# Designing a minibinder for a Brassica cystatin domain-containing protein

The target is a cystatin domain-containing protein from Brassica.

Target sequence: MIVVRVPIIRSPISNGKIRRSFFTKASEDGGREEETTCYNGRPEDFDSDECSDEEMHLFDQELDRIGGGFEIDFKKFRYCFGWRPLDLDDSTMVDEPETNRDFIATLVNMALTKHNEERGASLELGKVLIANFHPSCAVTFYISFQVNDPSDGNQTKPYRAVVRYFPGDIEVVSCYPKI

Starting binder: MEDLPKLIKEEARKNSNPYELLKEIVKEANIDVDDSTPVEEILEKLEEKFGDEASEVVRFLRLIFGL

Predicted starting complex, target first:
Amino acid sequence: MIVVRVPIIRSPISNGKIRRSFFTKASEDGGREEETTCYNGRPEDFDSDECSDEEMHLFDQELDRIGGGFEIDFKKFRYCFGWRPLDLDDSTMVDEPETNRDFIATLVNMALTKHNEERGASLELGKVLIANFHPSCAVTFYISFQVNDPSDGNQTKPYRAVVRYFPGDIEVVSCYPKI
Amino acid sequence: MEDLPKLIKEEARKNSNPYELLKEIVKEANIDVDDSTPVEEILEKLEEKFGDEASEVVRFLRLIFGL
Repeated sequence: MIVVRVPIIRSPISNGKIRRSFFTKASEDGGREEETTCYNGRPEDFDSDECSDEEMHLFDQELDRIGGGFEIDFKKFRYCFGWRPLDLDDSTMVDEPETNRDFIATLVNMALTKHNEERGASLELGKVLIANFHPSCAVTFYISFQVNDPSDGNQTKPYRAVVRYFPGDIEVVSCYPKI
Repeated sequence: MEDLPKLIKEEARKNSNPYELLKEIVKEANIDVDDSTPVEEILEKLEEKFGDEASEVVRFLRLIFGL
């Protein structure tokens, strides 16, 4: 099984240290202000730096178990290493009365259009369940959703999509059934 | 301003960090800020200068910076 690791936002994380300058103040590559970018814990209350490496390993194991940045149980981890859920009931990406669920539905429909064309399928979006992301210079959404399959008794089936989002454009990375 | 989506895509291909992306956006949009200007203030200046035209870019940057 190939383990896919999503890089944390700043490069010092690969050296066992989490950089936080990304969220507090503008800094160049190699900036000197270092704070955690994941908030399931309090960075200043962090006990030794060696706990970060073990916590990172445990988090990576959970991602491997799930099969990607999908159904993450954020409550289980003190640090989530840059992973965050998009609040689907909020409207941070769109104007009210639309919600972030409507925003994600747009991305999923683009992924389904590509999937249907490539596979000769006719899947229709049912319900958007979860969208998690790990930001960098783009935002990659890991989306858990349901489809309805008219060619199979209109059954509801769990699906996943990975969509790389840019203002004015998107890149559909994958769209596949959850097994 | 009309080229910001293209700029963002190009910077992502270069593996630029988000702060370097913001610096390129500030330069392209000709926003008068310095290294000590908080990200939130930079985003406010983008909205102030460009109005609704900047909305999608600002929302994207807020998502990236956790604002």

Every structure and outcome here is computed, and nothing is measured in a lab.

## Helix 4 and the target's strands

Do K9A, F60Y and L63F improve, impair or maintain binding? Binder Lys9, in helix 1, forms a salt bridge with target Asp169. In helix 4, Phe60 meets target Ala138, Val139, Tyr165 and Pro167, while Leu63 nestles among target Met93, Phe133, Val139 and Phe141.

Prediction: Likely impair, greatly. Tyr60 hydrogen-bonds to the target's Cys137 backbone, but Lys9's bridge and Leu63's backbone hydrogen bond to target Arg84 disappear. Any of the substitutions could contribute.

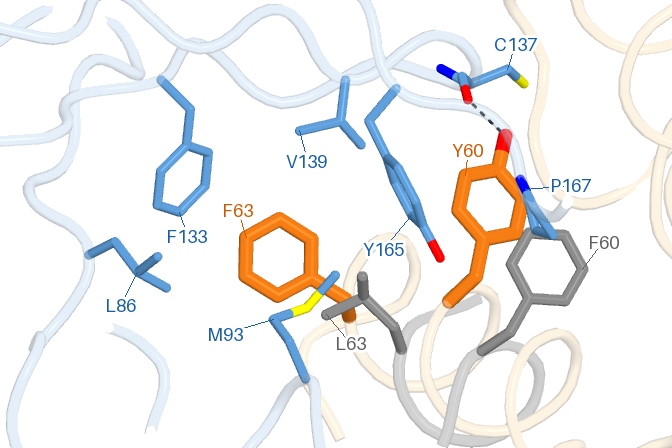
L63F and F60Y near target Met93, Phe133 and Tyr165, with old side chains gray, new ones orange and target residues blue. Here and below, any dashes link polar atoms that lie close in one sampled model; a bond that most other predictions lack is treated as absent in the text.

Suppose we might order N17D, E40R and L63Y together: is binding better or worse? Binder Asn17 grazes target Arg10 and Cys137, Glu40 has no steady partner, and Leu63 fills its hydrophobic pocket.

Prediction: Much worse. No reliable complex emerges. Tyrosine may be too bulky and polar for that pocket.

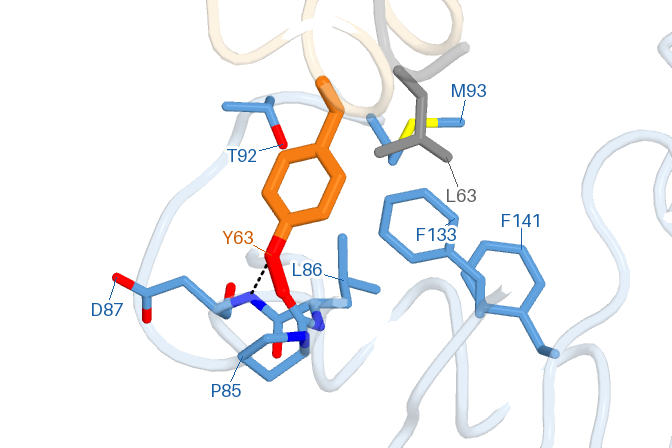
L63Y beside target Leu86, Met93, Phe133 and Phe141.

Do K9A and L63F alone leave binding better or worse? Again they replace the binder's partners for target Asp169 and the Met93 pocket.

Prediction: Far worse, so the first candidate's drop does not require F60Y. Phe63 reaches target Leu86, but the binder moves and its Ile8 and Val57 leave target Pro167. The ring may fit poorly, or the lysine may be missed.

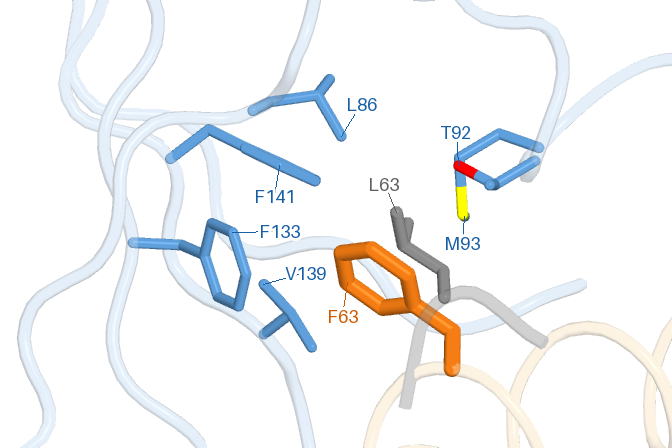
L63F among target Leu86, Met93, Phe133 and Val139.

## Around the target's Cys137 and Pro167

Do P18M and I64L improve, impair or maintain binding? Binder Pro18, in helix 2, brushes target Ser136 and Cys137, and Ile64, in helix 4, rests against both.

Prediction: Likely impair. Met18 makes only glancing contact, Leu64 moves to target Pro135, Ala138 and Val139, and helix 1 loses contacts. Shape may matter here as well as hydrophobicity.

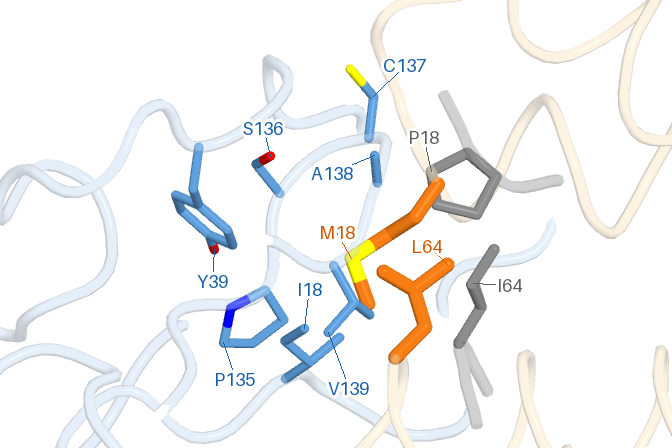
I64L and P18M near target Tyr39, Pro135 and Val139.

If we order E56L with F60M, should we expect better or worse binding? In helix 4, Glu56 hydrogen-bonds to target Tyr165 and the Gly168 backbone, beside Phe60's hydrophobic patch.

Prediction: Probably worse. Leu56 keeps contact with target Pro167 but cannot make those bonds, and Met60 lets go of target Ala138 and Val139. Either loss could matter.

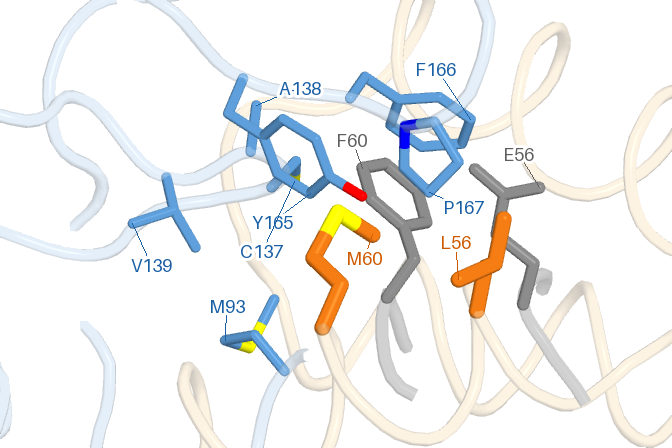
F60M and E56L beside target Tyr165, Phe166 and Pro167.

Do N17K, F60K and F65Y leave binding better or worse? Binder Asn17 is a peripheral loop residue and Phe65 has no steady partner, while Phe60 lies against target Val139 and Tyr165.

Prediction: Far worse, with no dependable placement. A charge in Phe60's hydrophobic site is the likeliest cause.

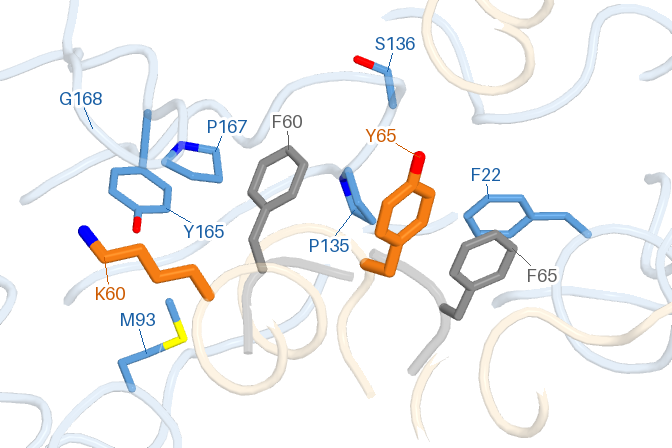
F60K and F65Y overlaid on the earlier pose, near target Phe22, Tyr165 and Pro167.

## Along the face of helix 4

Do N17R and E56G improve, impair or maintain binding? Binder Asn17 only skims target Arg10 and Cys137, whereas Glu56 bonds to target Tyr165 and Gly168.

Prediction: Likely impair, severely. The binder docks differently, and Arg17 finds no lasting partner. Glycine removes the side-chain hydrogen bonds and may also loosen the helix.

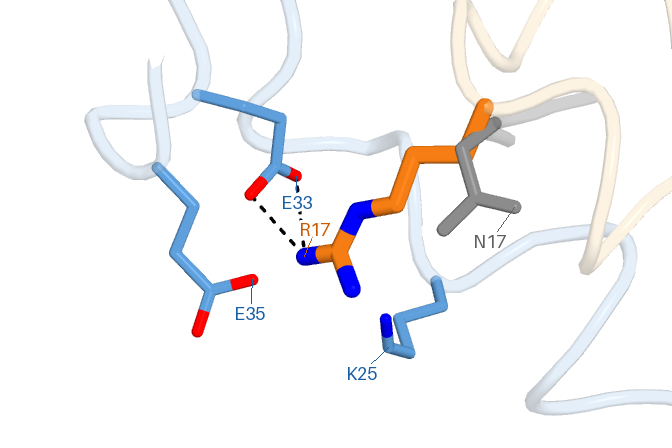
N17R near target Lys25, Glu33 and Glu35, with the old binder overlaid on the new pose.

Would an order for R59M, L63V and F65M bring better or worse binding? Binder Arg59 lies along target Thr92, Met93 and Val94 and pairs with Asp95. Leu63 occupies the adjoining pocket, and Phe65 lacks steady contact.

Prediction: Much worse. No convincing complex forms. Methionine cannot make the salt bridge, and valine may underfill the pocket.

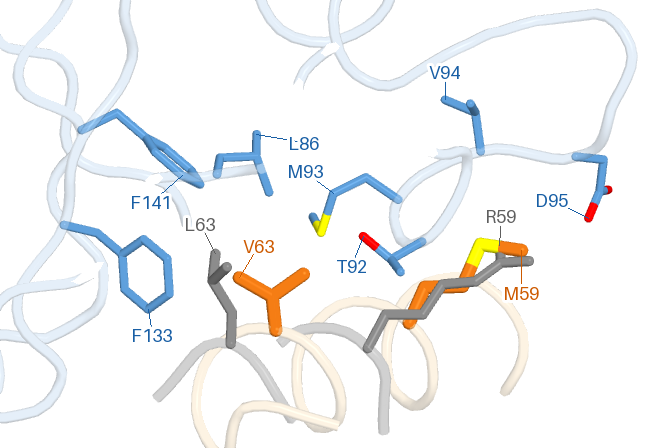
L63V and R59M near target Met93, Asp95 and Phe133.

Do I8F and E56H leave binding better or worse? Binder Ile8 and Glu56 both touch target Pro167, with Glu56 bonding to the target residues nearby.

Prediction: Far worse. Phe8 switches to target Phe166, and His56 only grazes target Tyr165 and Pro167. Histidine can hydrogen-bond, but perhaps not with glutamate's geometry.

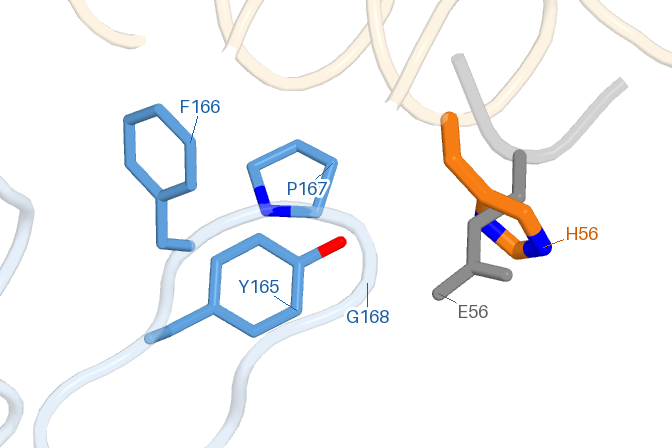
E56H beside target Tyr165, Pro167 and Gly168.

Do E56N and F65R improve, impair or maintain binding? Binder Glu56 links to target Tyr165 and Gly168, while Phe65 has no regular partner.

Prediction: Likely impair, greatly. Asn56 loses both links, and Arg65 just brushes target Phe23. Polarity alone seems insufficient at position 56, though F65R could share the blame.

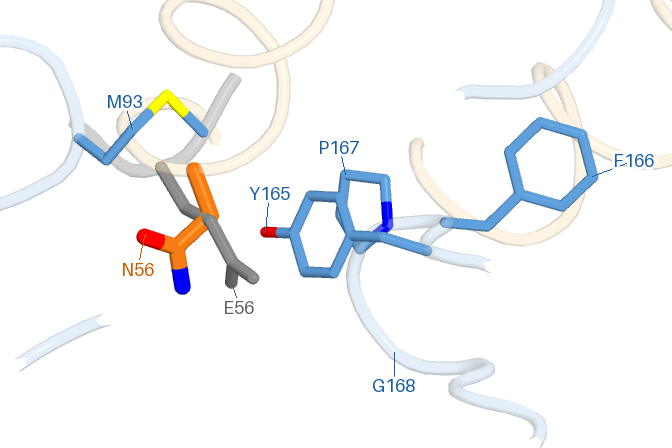
E56N near target Met93, Tyr165 and Gly168.

## The binder's loops and flanks

Suppose we order D35E, S36N and F60Y: is binding better or worse? Binder loop residues Asp35 and Ser36 have no steady target contact, and Phe60 sits against target Val139, Tyr165 and Pro167.

Prediction: Better, and this candidate becomes the running best. Glu35 meets target Phe22 and forms a backbone-to-backbone hydrogen bond with Phe23, while Asn36 grazes target Phe22. Tyr60 keeps an aromatic ring in place and bonds to the target's Cys137 backbone. The loop, the hydroxyl or both may help.

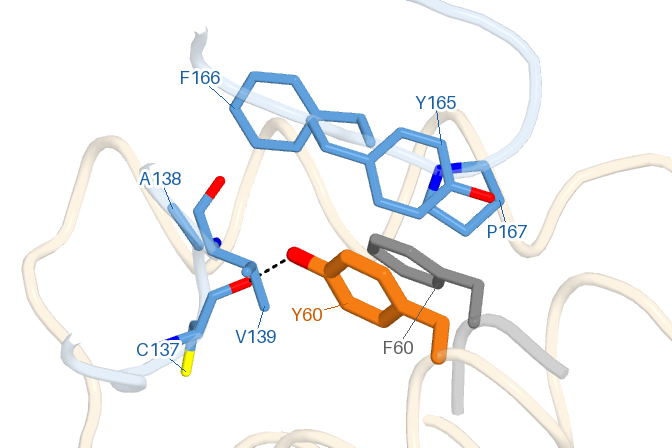
F60Y among target Cys137, Val139, Tyr165 and Pro167.

Do N15H and L67V leave binding better or worse than the new running best? Binder Asn15, in a loop, and Leu67, at the chain's end, both lack steady target contact.

Prediction: Better, so both carry forward. His15 skims target Cys137, and Val67 remains unengaged. The binder resettles, with its Glu35 bonding backbone to backbone with target Thr24. The substituted residues' own contacts do not explain the gain.

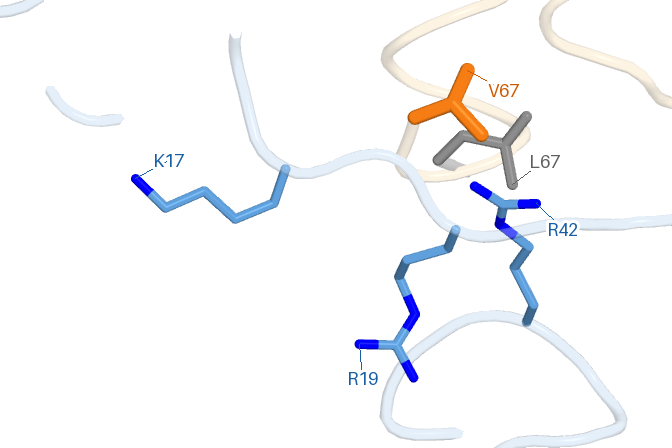
L67V with target Lys17, Arg19 and Arg42.

Do E47R and S55R improve, impair or maintain binding? Neither binder Glu47, in helix 3, nor Ser55, in helix 4, holds onto the target.

Prediction: Likely impair, greatly. Arg55 gains a salt bridge with target Asp95 and Arg47 stays free, but binder Leu22 and Val26 leave target Phe23. The new bridge may come at the expense of packing elsewhere.

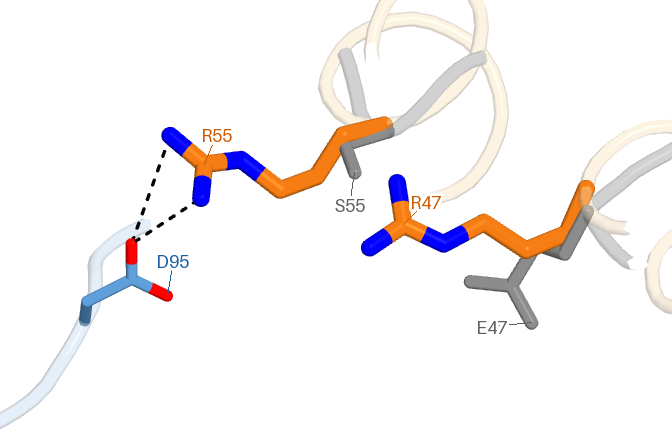
S55R and E47R with target Asp95, the old binder overlaid on the new pose.

## Helix 4 and the target's Phe23 region

If we order K23R with L63F, is binding better or worse? Binder Lys23, in helix 2, leans on target Phe23, and Leu63 contacts target Met93, Phe133 and Val139.

Prediction: Much worse, with no trustworthy docking. K23R preserves the charge, so suspicion falls on the ring at position 63, a recurring feature of weaker candidates.

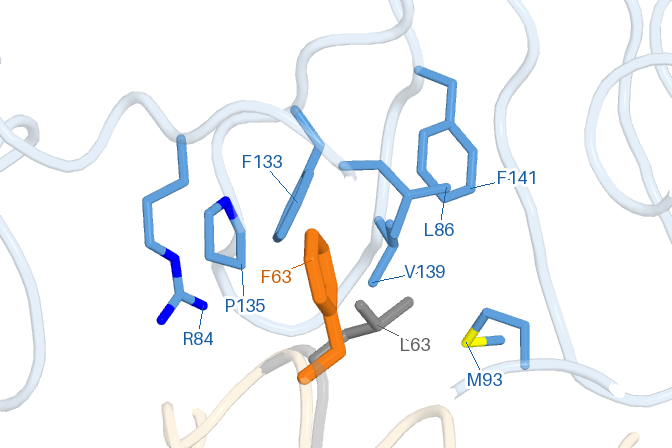
L63F overlaid on the earlier pose, among target Met93, Phe133 and Val139.

Do E56M, Y60L and G66Y leave binding better or worse? Binder Glu56 bonds to target Tyr165 and Gly168, Tyr60 bonds to target Cys137, and Gly66, in the tail, grazes target Arg84.

Prediction: Far worse. Met56 and Leu60 keep some hydrophobic contact but lose those hydrogen bonds, a plausible cause. Tyr66 still only brushes target Arg84.

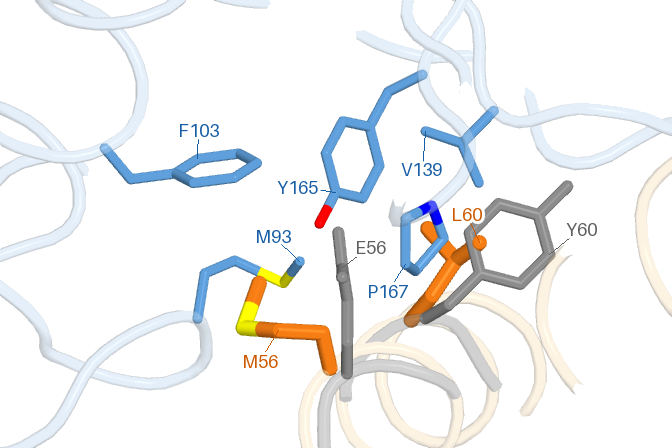
Y60L and E56M near target Val139, Tyr165 and Pro167, with the old binder overlaid on the new pose.

Do R13N, E35K and I64E improve, impair or maintain binding? Binder Arg13, in helix 1, pairs with target Glu171, Glu35 bonds to target Thr24, and Ile64 touches target Cys137 and Val139.

Prediction: Likely impair, severely. The salt bridge and loop bonds vanish. Glu64 bonds to the target's Cys137 and Ala138 backbone, but binder Tyr60 loses its own bond there. Burying an acid may add to the cost.

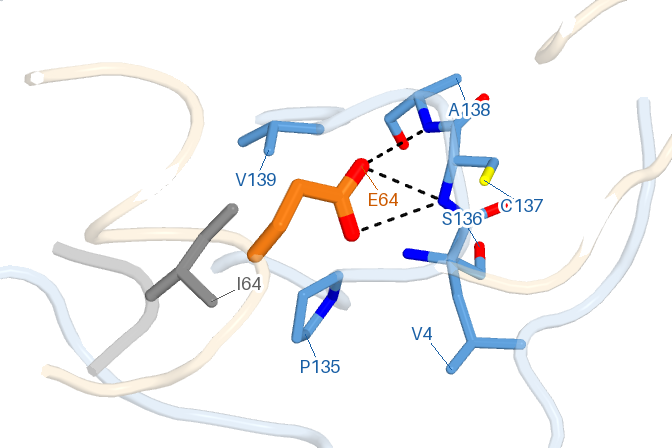
I64E beside target Pro135, Cys137, Ala138 and Val139.

Would ordering E35Q, R59L and L63F bring better or worse binding? Binder Glu35 holds target Thr24, Arg59 pairs with target Asp95, and Leu63 sits against target Met93.

Prediction: Much worse. Gln35 disengages, Leu59 turns to target Ser11, and Phe63 loses target Met93 and Arg84. Several anchors go together, so no single cause stands out.

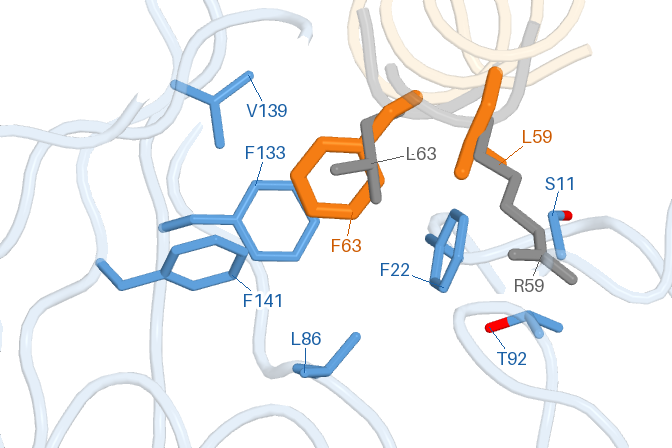
L63F and R59L near target Ser11, Phe133 and Val139.

Do K23Y and G66E leave binding better or worse? Binder Lys23 rests on target Phe23, and Gly66 lightly touches target Arg84.

Prediction: Neither; binding looks about equal, and the running best stands. Tyr23 meets target Ile9 and Glu66 forms a salt bridge with target Arg84, but binder Glu35 loses its backbone-to-backbone bond with target Thr24. Gains and losses may cancel.

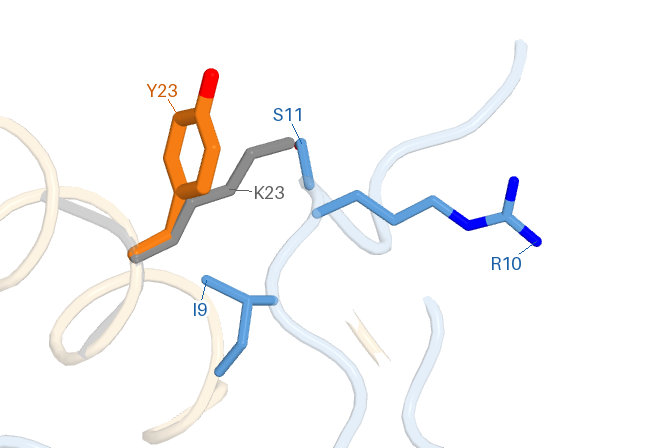
K23Y near target Ile9, Arg10 and Ser11, with the old binder overlaid on the new pose.

## What this target wants

The best design overall carries N15H, D35E, S36N, F60Y and L67V. It is predicted to bind better than the start, with a confidently modelled interface.

Final binder: MEDLPKLIKEEARKHSNPYELLKEIVKEANIDVDENTPVEEILEKLEEKFGDEASEVVRYLRLIFGV

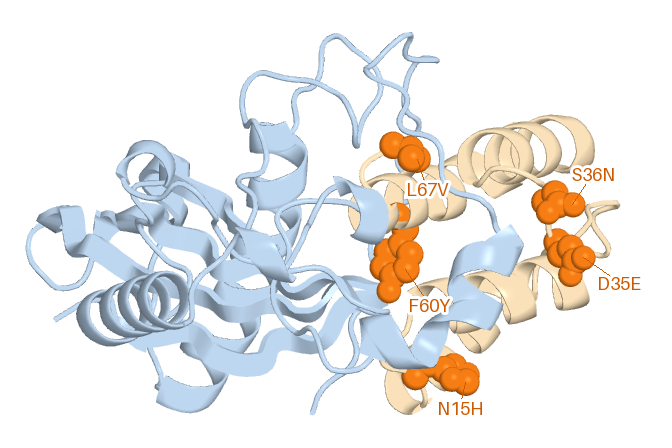
The whole final complex, with the target pale blue, the binder pale orange and side chains that differ from the start as orange spheres.

Every candidate combines substitutions, so lessons about single positions are inferences. The predictions favor an interface built on binder helix 4. Position 56 wants glutamate to bond with target Tyr165 and Gly168, and 59 wants arginine opposite target Asp95. Position 60 suits an aromatic ring, with tyrosine also reaching the target's Cys137 backbone. Leucine fits at 63, against target Met93, Phe133 and Val139, and isoleucine at 64.

Around that core, the predictions favor binder Lys9 and Arg13 facing target Asp169 and Glu171, and nonpolar Pro5, Ile8 and Val57 against target Pro167. Binder Leu22, Val26 and Ile42 gather around target Phe23, while the Glu35 loop holds target Thr24.

They argue against replacing binder Glu56, putting a ring or a smaller side chain at 63, placing charge at 60 or 64, and trading established packing for a new salt bridge at the edge.